Mutating a minibinder against a BadM/Rrf2 family regulator

The starting design was a helical minibinder of 63 residues, set with its first and third helices against a BadM/Rrf2 family transcriptional regulator from Bacillota. All structures, and all judgments of whether binding rose, fell or held, were computed rather than measured.

Target: MRLNQATDYAFRAVLYLAQLPTGEVVEAQAIATQECIPIRFLLKILRLLTKAGIVDSYRGVGGGYALARPPVEITLLDVLVAVGGTLQINRCLVDAEFCSKQGPSHCPVHRALGSIQETLIQEFKRYNFAQLAGNLPGSRKKQPGPYGRELPHTGAK

Starting design: SEQMYGYENYLRLKAAKTEEEARAIYDAFLAGIGAYSEEEQRKLKPQMEQIFRYFIKKIREAQ

This is the structural model for those sequences.
Amino acid sequence: MRLNQATDYAFRAVLYLAQLPTGEVVEAQAIATQECIPIRFLLKILRLLTKAGIVDSYRGVGGGYALARPPVEITLLDVLVAVGGTLQINRCLVDAEFCSKQGPSHCPVHRALGSIQETLIQEFKRYNFAQLAGNLPGSRKKQPGPYGRELPHTGAK
Amino acid sequence: SEQMYGYENYLRLKAAKTEEEARAIYDAFLAGIGAYSEEEQRKLKPQMEQIFRYFIKKIREAQ
Repeated sequence: MRLNQATDYAFRAVLYLAQLPTGEVVEAQAIATQECIPIRFLLKILRLLTKAGIVDSYRGVGGGYALARPPVEITLLDVLVAVGGTLQINRCLVDAEFCSKQGPSHCPVHRALGSIQETLIQEFKRYNFAQLAGNLPGSRKKQPGPYGRELPHTGAK
Repeated sequence: SEQMYGYENYLRLKAAKTEEEARAIYDAFLAGIGAYSEEEQRKLKPQMEQIFRYFIKKIREAQ
């Protein structure tokens, strides 16, 4: 599985918007400059995000883009789906006829991959852009992940 | 704790099914926020107002 370039740029753009003061509207060029995204590609991404209801566009002087939802209501999965990304880890999960045994519901490997696929989807739903921006309402700052986020240590004494 | 105050109210707003429920939750949030420092209020209020408006809009769209 590999995240495509559109997904990577979309994550950067949404994170940038989530880090702004609530409701702030910014021009696409400002996003492109700050996040090092080619402007033409960013405009395509913003159109997809707007279509998915993740950003709003504002026309005229002082126009630009802002999040259409609170950052806490925007997940990694939402953004990935909006720009046409996929979490398919195996082709037989989307096309039963691709499976050489012609029986995905009876294949133990297919069932295992389906379970893994579901776990991956749930993990992408767990992270929202309020958490990622450090702006979750009423949340503590950084919390350890499942394994207690590695601290930088170099063996310094 | 104040760390969970905003998040708990967000979850309540998310679960609200009518405008009346959402407004009651938001009013209670505003009534209770005075227990927190001015800096905490300044950061939390704009976020919760945005969240409240978002769920009011969603409730109206579901009608």

From helix 1, Y7 made a backbone hydrogen bond to the target's P137, Y10 lay against target V72 and E73 and hydrogen-bonded to the latter, and K14 formed a salt bridge with the same glutamate. From helix 3, L44 touched target P137, Q50 met T22 and P70, I51 met P70, V72 and P137, Y54 covered R69, P70 and E73, and F55 rested on E73. Each candidate was made from, and compared with, the best design so far, called the parent sequence.

With Q3->E + K14->R, the modelled interface was plausibly less stable. Q3 had grazed the target's P137 to R140, and K14 had paired with target E73. The candidate had no reliable pose, so neither mutation could be blamed individually, and both were dropped.

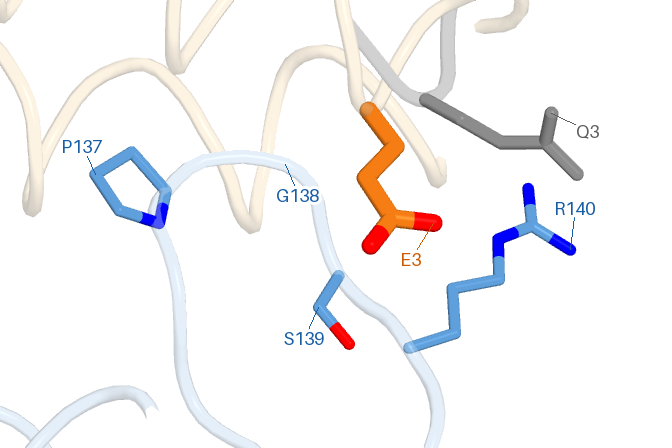
Q3->E beside target P137 to R140, with the old side chain gray, the new one orange and target residues blue. Dashes in these pictures mark polar contacts in a single prediction; the text follows the consensus of the predictions, so the two can differ.

According to the structural model, M4->E + E39->A increased binding, and this candidate became the parent sequence. Neither original residue had held a steady contact. E4 now brushed the target's P137, while A39, in helix 3, still touched nothing on the target consistently. So small a contact hardly explained the gain.

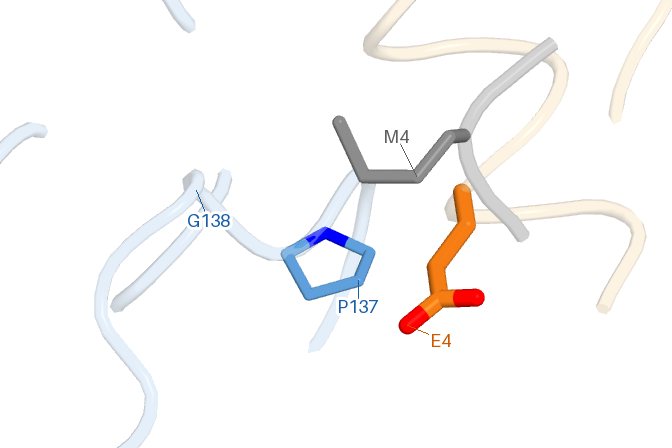
M4->E near target P137 and G138.

The expected effect of Q3->I on affinity was detrimental, and it was discarded. In this parent Q3 lay against the target's P137, but isoleucine found no steady partner. The pose shifted, separating Y7 from target P137 and Q47 from target N135. A branched hydrocarbon apparently could not stand in for the flexible, polar glutamine.

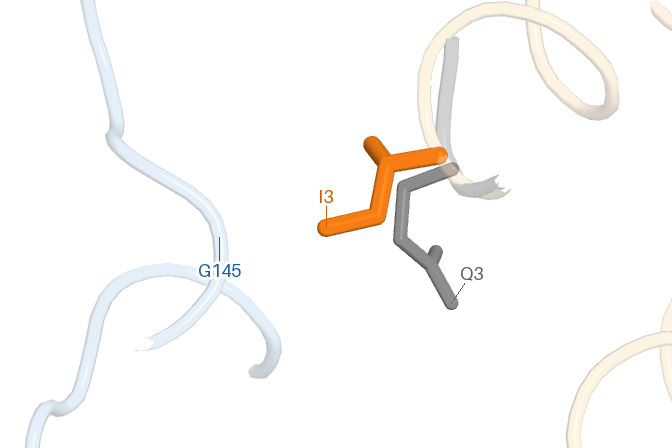
Q3->I with target G145, the old binder laid onto the new pose.

Relative to the parent sequence, Y7->G + Q47->A seemed to strongly disfavor the predicted complex and was not kept. Y7 had rested on the target's P137 and G138, and Q47 on its N135. No dependable pose remained. Both mutations removed contacting side chains, and glycine can also loosen a helix, but these effects could not be separated.

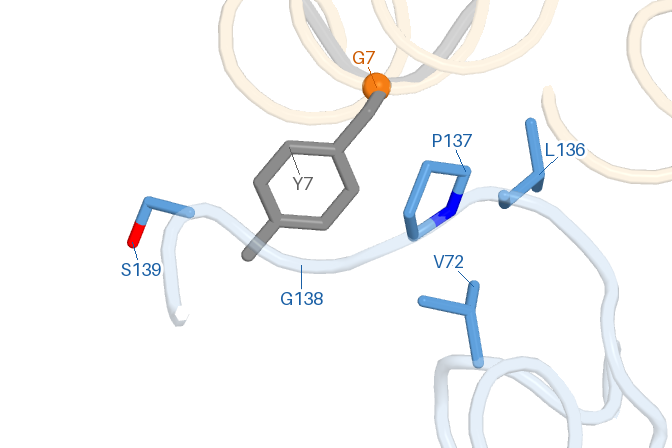
Y7->G near target V72 and L136 to S139, the variant laid onto the earlier pose.

L13->I was likely a wash for predicted binding, so the parent sequence stayed. Neither isomer made steady contact with the target from this helix 1 position, and the swap preserved size and hydrophobicity.

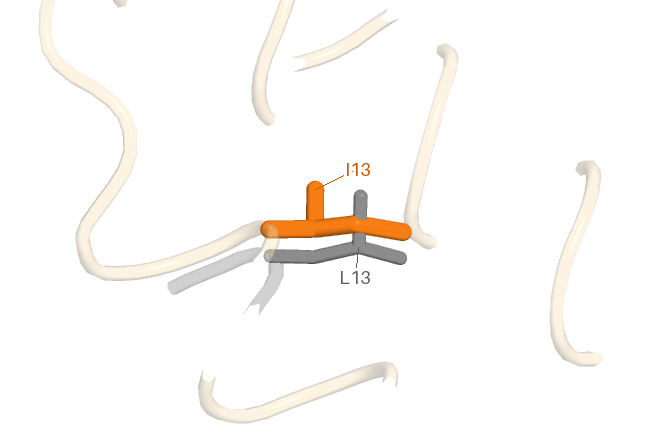
L13->I, with no target residue close enough to draw.

The binder bearing Q47->E outperformed the parent sequence in the prediction and replaced it. Q47 had leaned on the target's N135, whereas glutamate only skimmed N135 and T22. New contacts appeared elsewhere: Q3 hydrogen-bonded to the backbone of target G134, Y7 reached target L136, and P46 settled on target T22. The benefit may have come from better seating of these other residues.

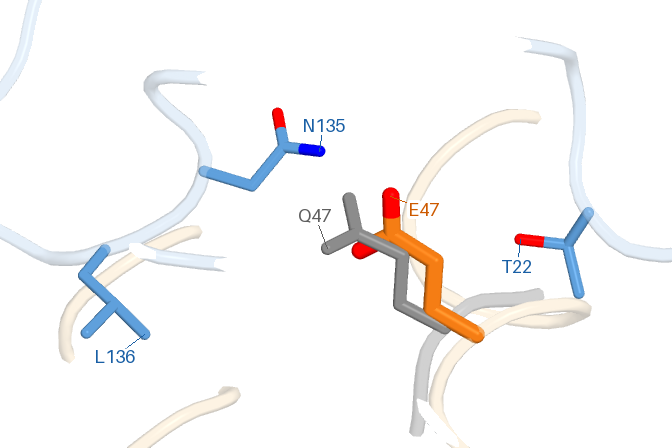
Q47->E among target T22, N135 and L136.

After L13->I + F52->L, the modelled interface was plausibly more stable, and both mutations were carried forward. Neither position touched the target steadily, before or after. L13->I alone had been neutral in an earlier parent, which hinted at F52->L or the combination, perhaps acting through the binder's internal packing. The contacts offered no explanation.

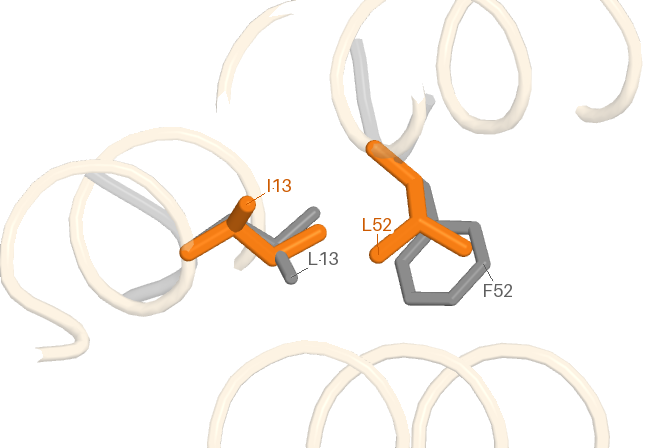
L13->I + F52->L, with no target residue near enough to draw.

In the structural model, Y7->E + P46->K sharply decreased binding, and the pair was rejected. K46 still met the target's T22, as proline had, but E7 left the tyrosine's place on target L136 and P137 for target Y147. In the shifted pose, Y10 and I51 also met Y147, E47 met target P146, and Q3 lost its hold on target G134, N135 and P137. A carboxylate probably suited the nonpolar leucine and proline poorly, though the lysine may have contributed.

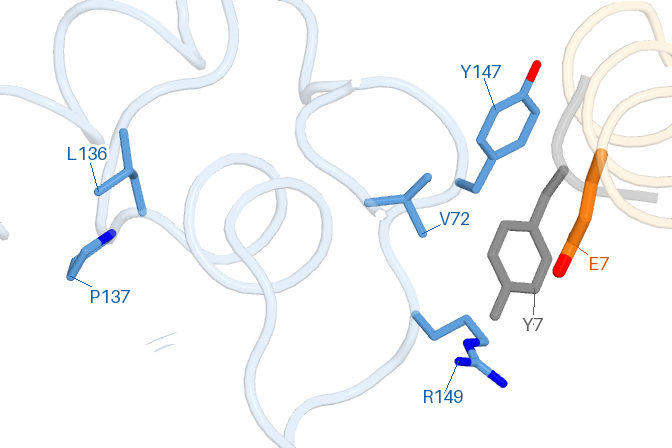
Y7->E with target V72, L136, P137, Y147 and R149.

For P46->V, the expected effect on affinity was severely detrimental, and proline stayed. Both residues lay against the target's T22, so the contacts did not account for the loss. Proline's constrained backbone may have shaped helix 3 in a way that valine could not.

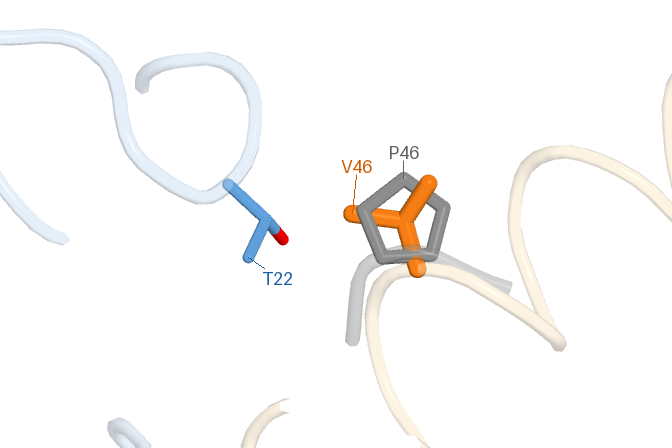
P46->V beside target T22.

Compared with the parent sequence, Q3->H seemed to heavily disfavor complex formation in the model and was set aside. Histidine kept the contacts with the target's N135 and P137 but lost L136 and the hydrogen bond to the G134 backbone. Although also polar, its rigid ring presumably could not place a donor where glutamine's amide had reached.

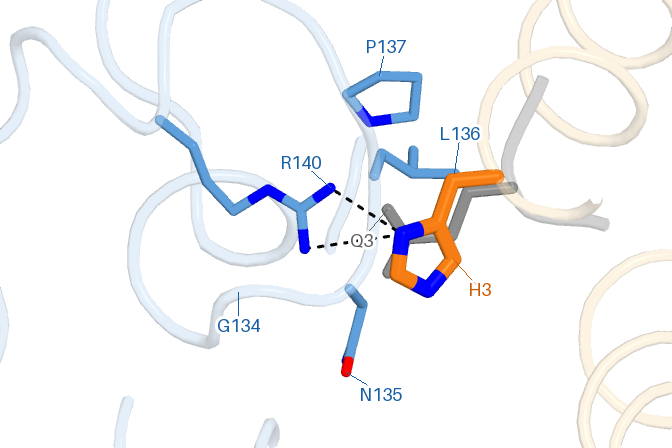
Q3->H along target G134 to P137, with R140 also shown.

Q50->F was likely an improvement in predicted binding, and it entered the parent sequence. Glutamine had touched the target's T22 and P70, and phenylalanine kept both while extending over A68 and R69. The broad ring plausibly buried more of this loop, where alanine, proline and the aliphatic stem of arginine can all offer nonpolar surface.

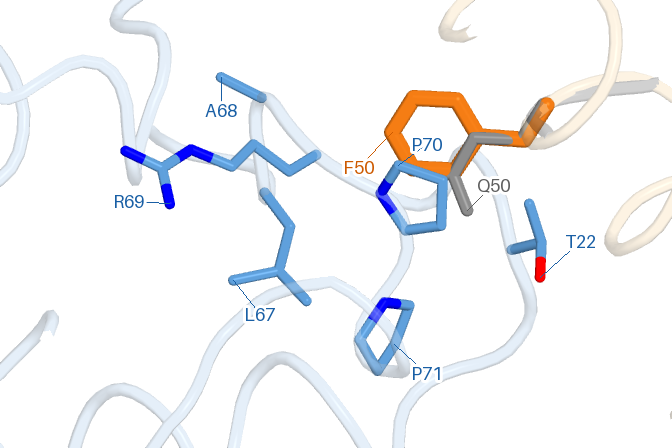
Q50->F against target T22 and L67 to P71.

The candidate bearing Q3->G + F55->D fell far short of the parent sequence in the prediction and was abandoned. The pose moved, and neither new residue held a steady contact. Gone were Q3's hydrogen bond and packing along the target's G134 to P137, and F55's contact with target E73. Aspartate might also have been repelled by that glutamate, but either mutation could have done the damage.

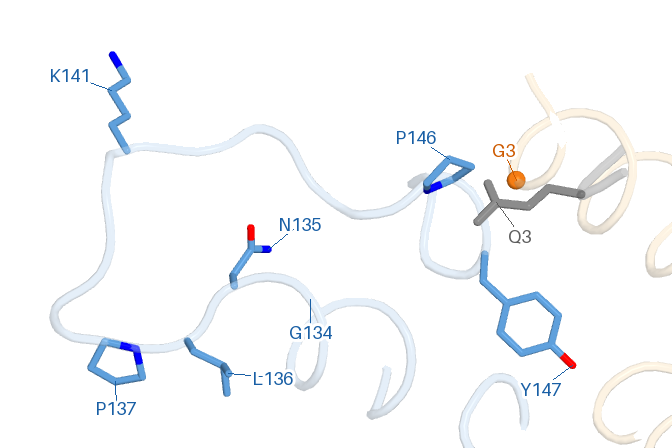
Q3->G with target G134 to P137, K141, P146 and Y147.

With I13->L + F50->V, the modelled interface was plausibly much less stable, and the parent sequence stood. Position 13 remained without steady contact. Valine only grazed the target's T22 and P70 and no longer reached A68 or R69. Y10 also lost its packing on target E73, and K43 lost a hydrogen bond to target N135. Losing the ring was the likelier cause, given the earlier single mutations at these positions, though F50->V was not tested alone.

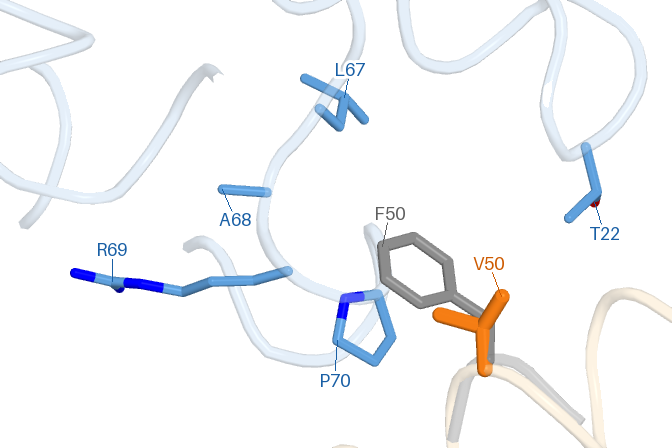
F50->V facing target T22 and L67 to P70.

According to the structural model, E4->A left binding essentially unaffected, and glutamate was retained. Alanine lay against the target's P137 just as glutamate had in this parent, suggesting that the contact needed only the base of the side chain.

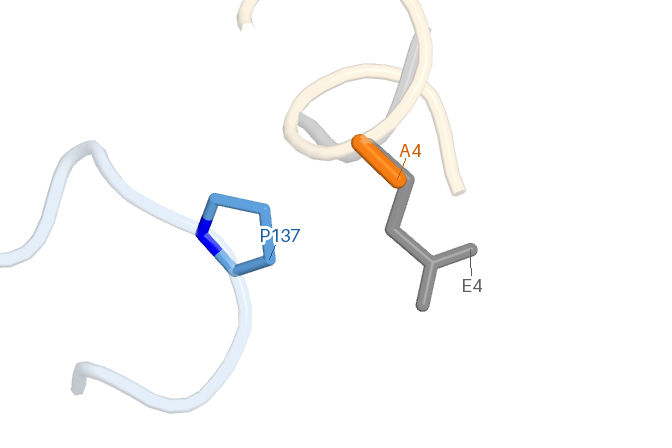
E4->A next to target P137.

The expected effect of Y7->Q + K43->R on affinity was strongly detrimental, so neither was adopted. Y7 had covered the target's L136 and P137, and K43 had hydrogen-bonded to its N135, but neither replacement held a steady contact. The pose shifted, and Q3 came away from target G134, N135 and L136. This again fitted a need for tyrosine's ring, although Y7 was never mutated alone.

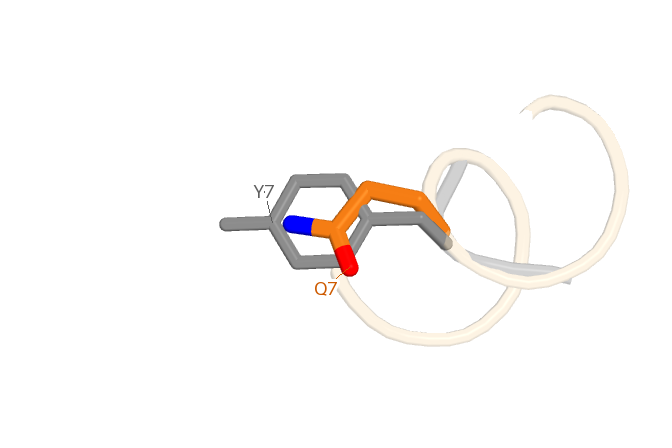
Y7->Q, the old binder laid onto the new pose, with no target residue close enough to draw.

Relative to the parent sequence, E4->R seemed to leave predicted complex formation unaffected and was not taken up. Arginine rested on the target's P137 as glutamate had. With acidic, small and basic residues behaving alike, charge at this position appeared unimportant.

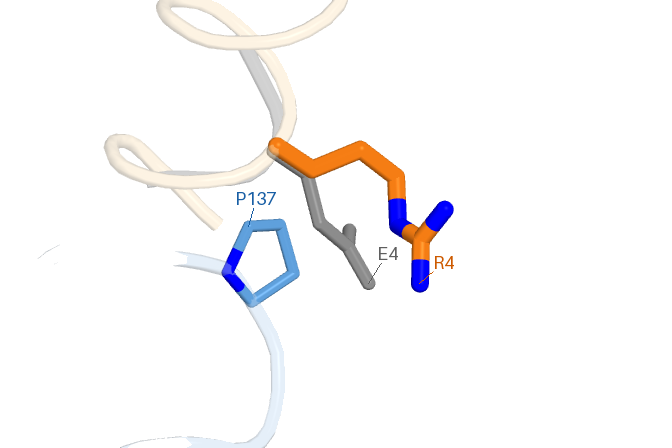
E4->R next to target P137.

The best design overall carried M4->E + L13->I + E39->A + Q47->E + Q50->F + F52->L. Its interface was modelled with confidence, and its predicted binding was far better than that of the starting design.

Final design: SEQEYGYENYLRIKAAKTEEEARAIYDAFLAGIGAYSEAEQRKLKPEMEFILRYFIKKIREAQ

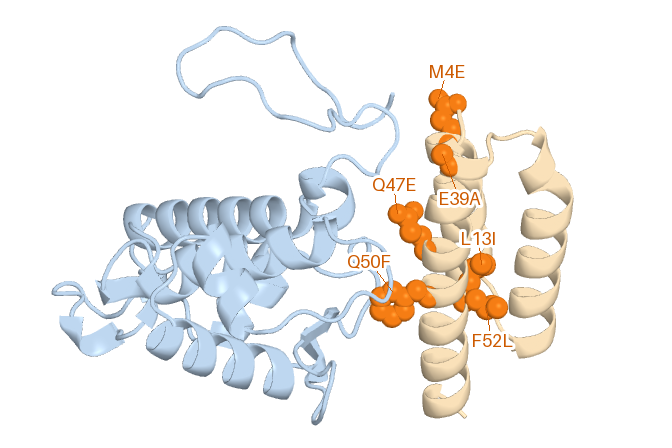
The whole final complex, target pale blue and binder pale orange, with side chains that differ from the start as orange spheres.

For this target, the predictions favored a binder that held two loop regions. Along the target's G134 to P137, they favored glutamine at binder position 3 to hydrogen-bond with the backbone, and they were consistent with keeping Y7 on L136 and P137 and K43 on N135. Across the target's T22 and A68 to E73, they favored a broad aromatic side chain at binder position 50 and proline at 46. Y10, K14, I51, Y54 and F55 completed that surface, with Y10 and K14 supplying polar partners for target E73, though none was tested singly. Glutamate was preferred to glutamine at 47, and position 4 was permissive. The predictions argued against replacing Q3 or P46 and, less directly because the mutations came in pairs, against giving up the rings at 7, 50 and 55.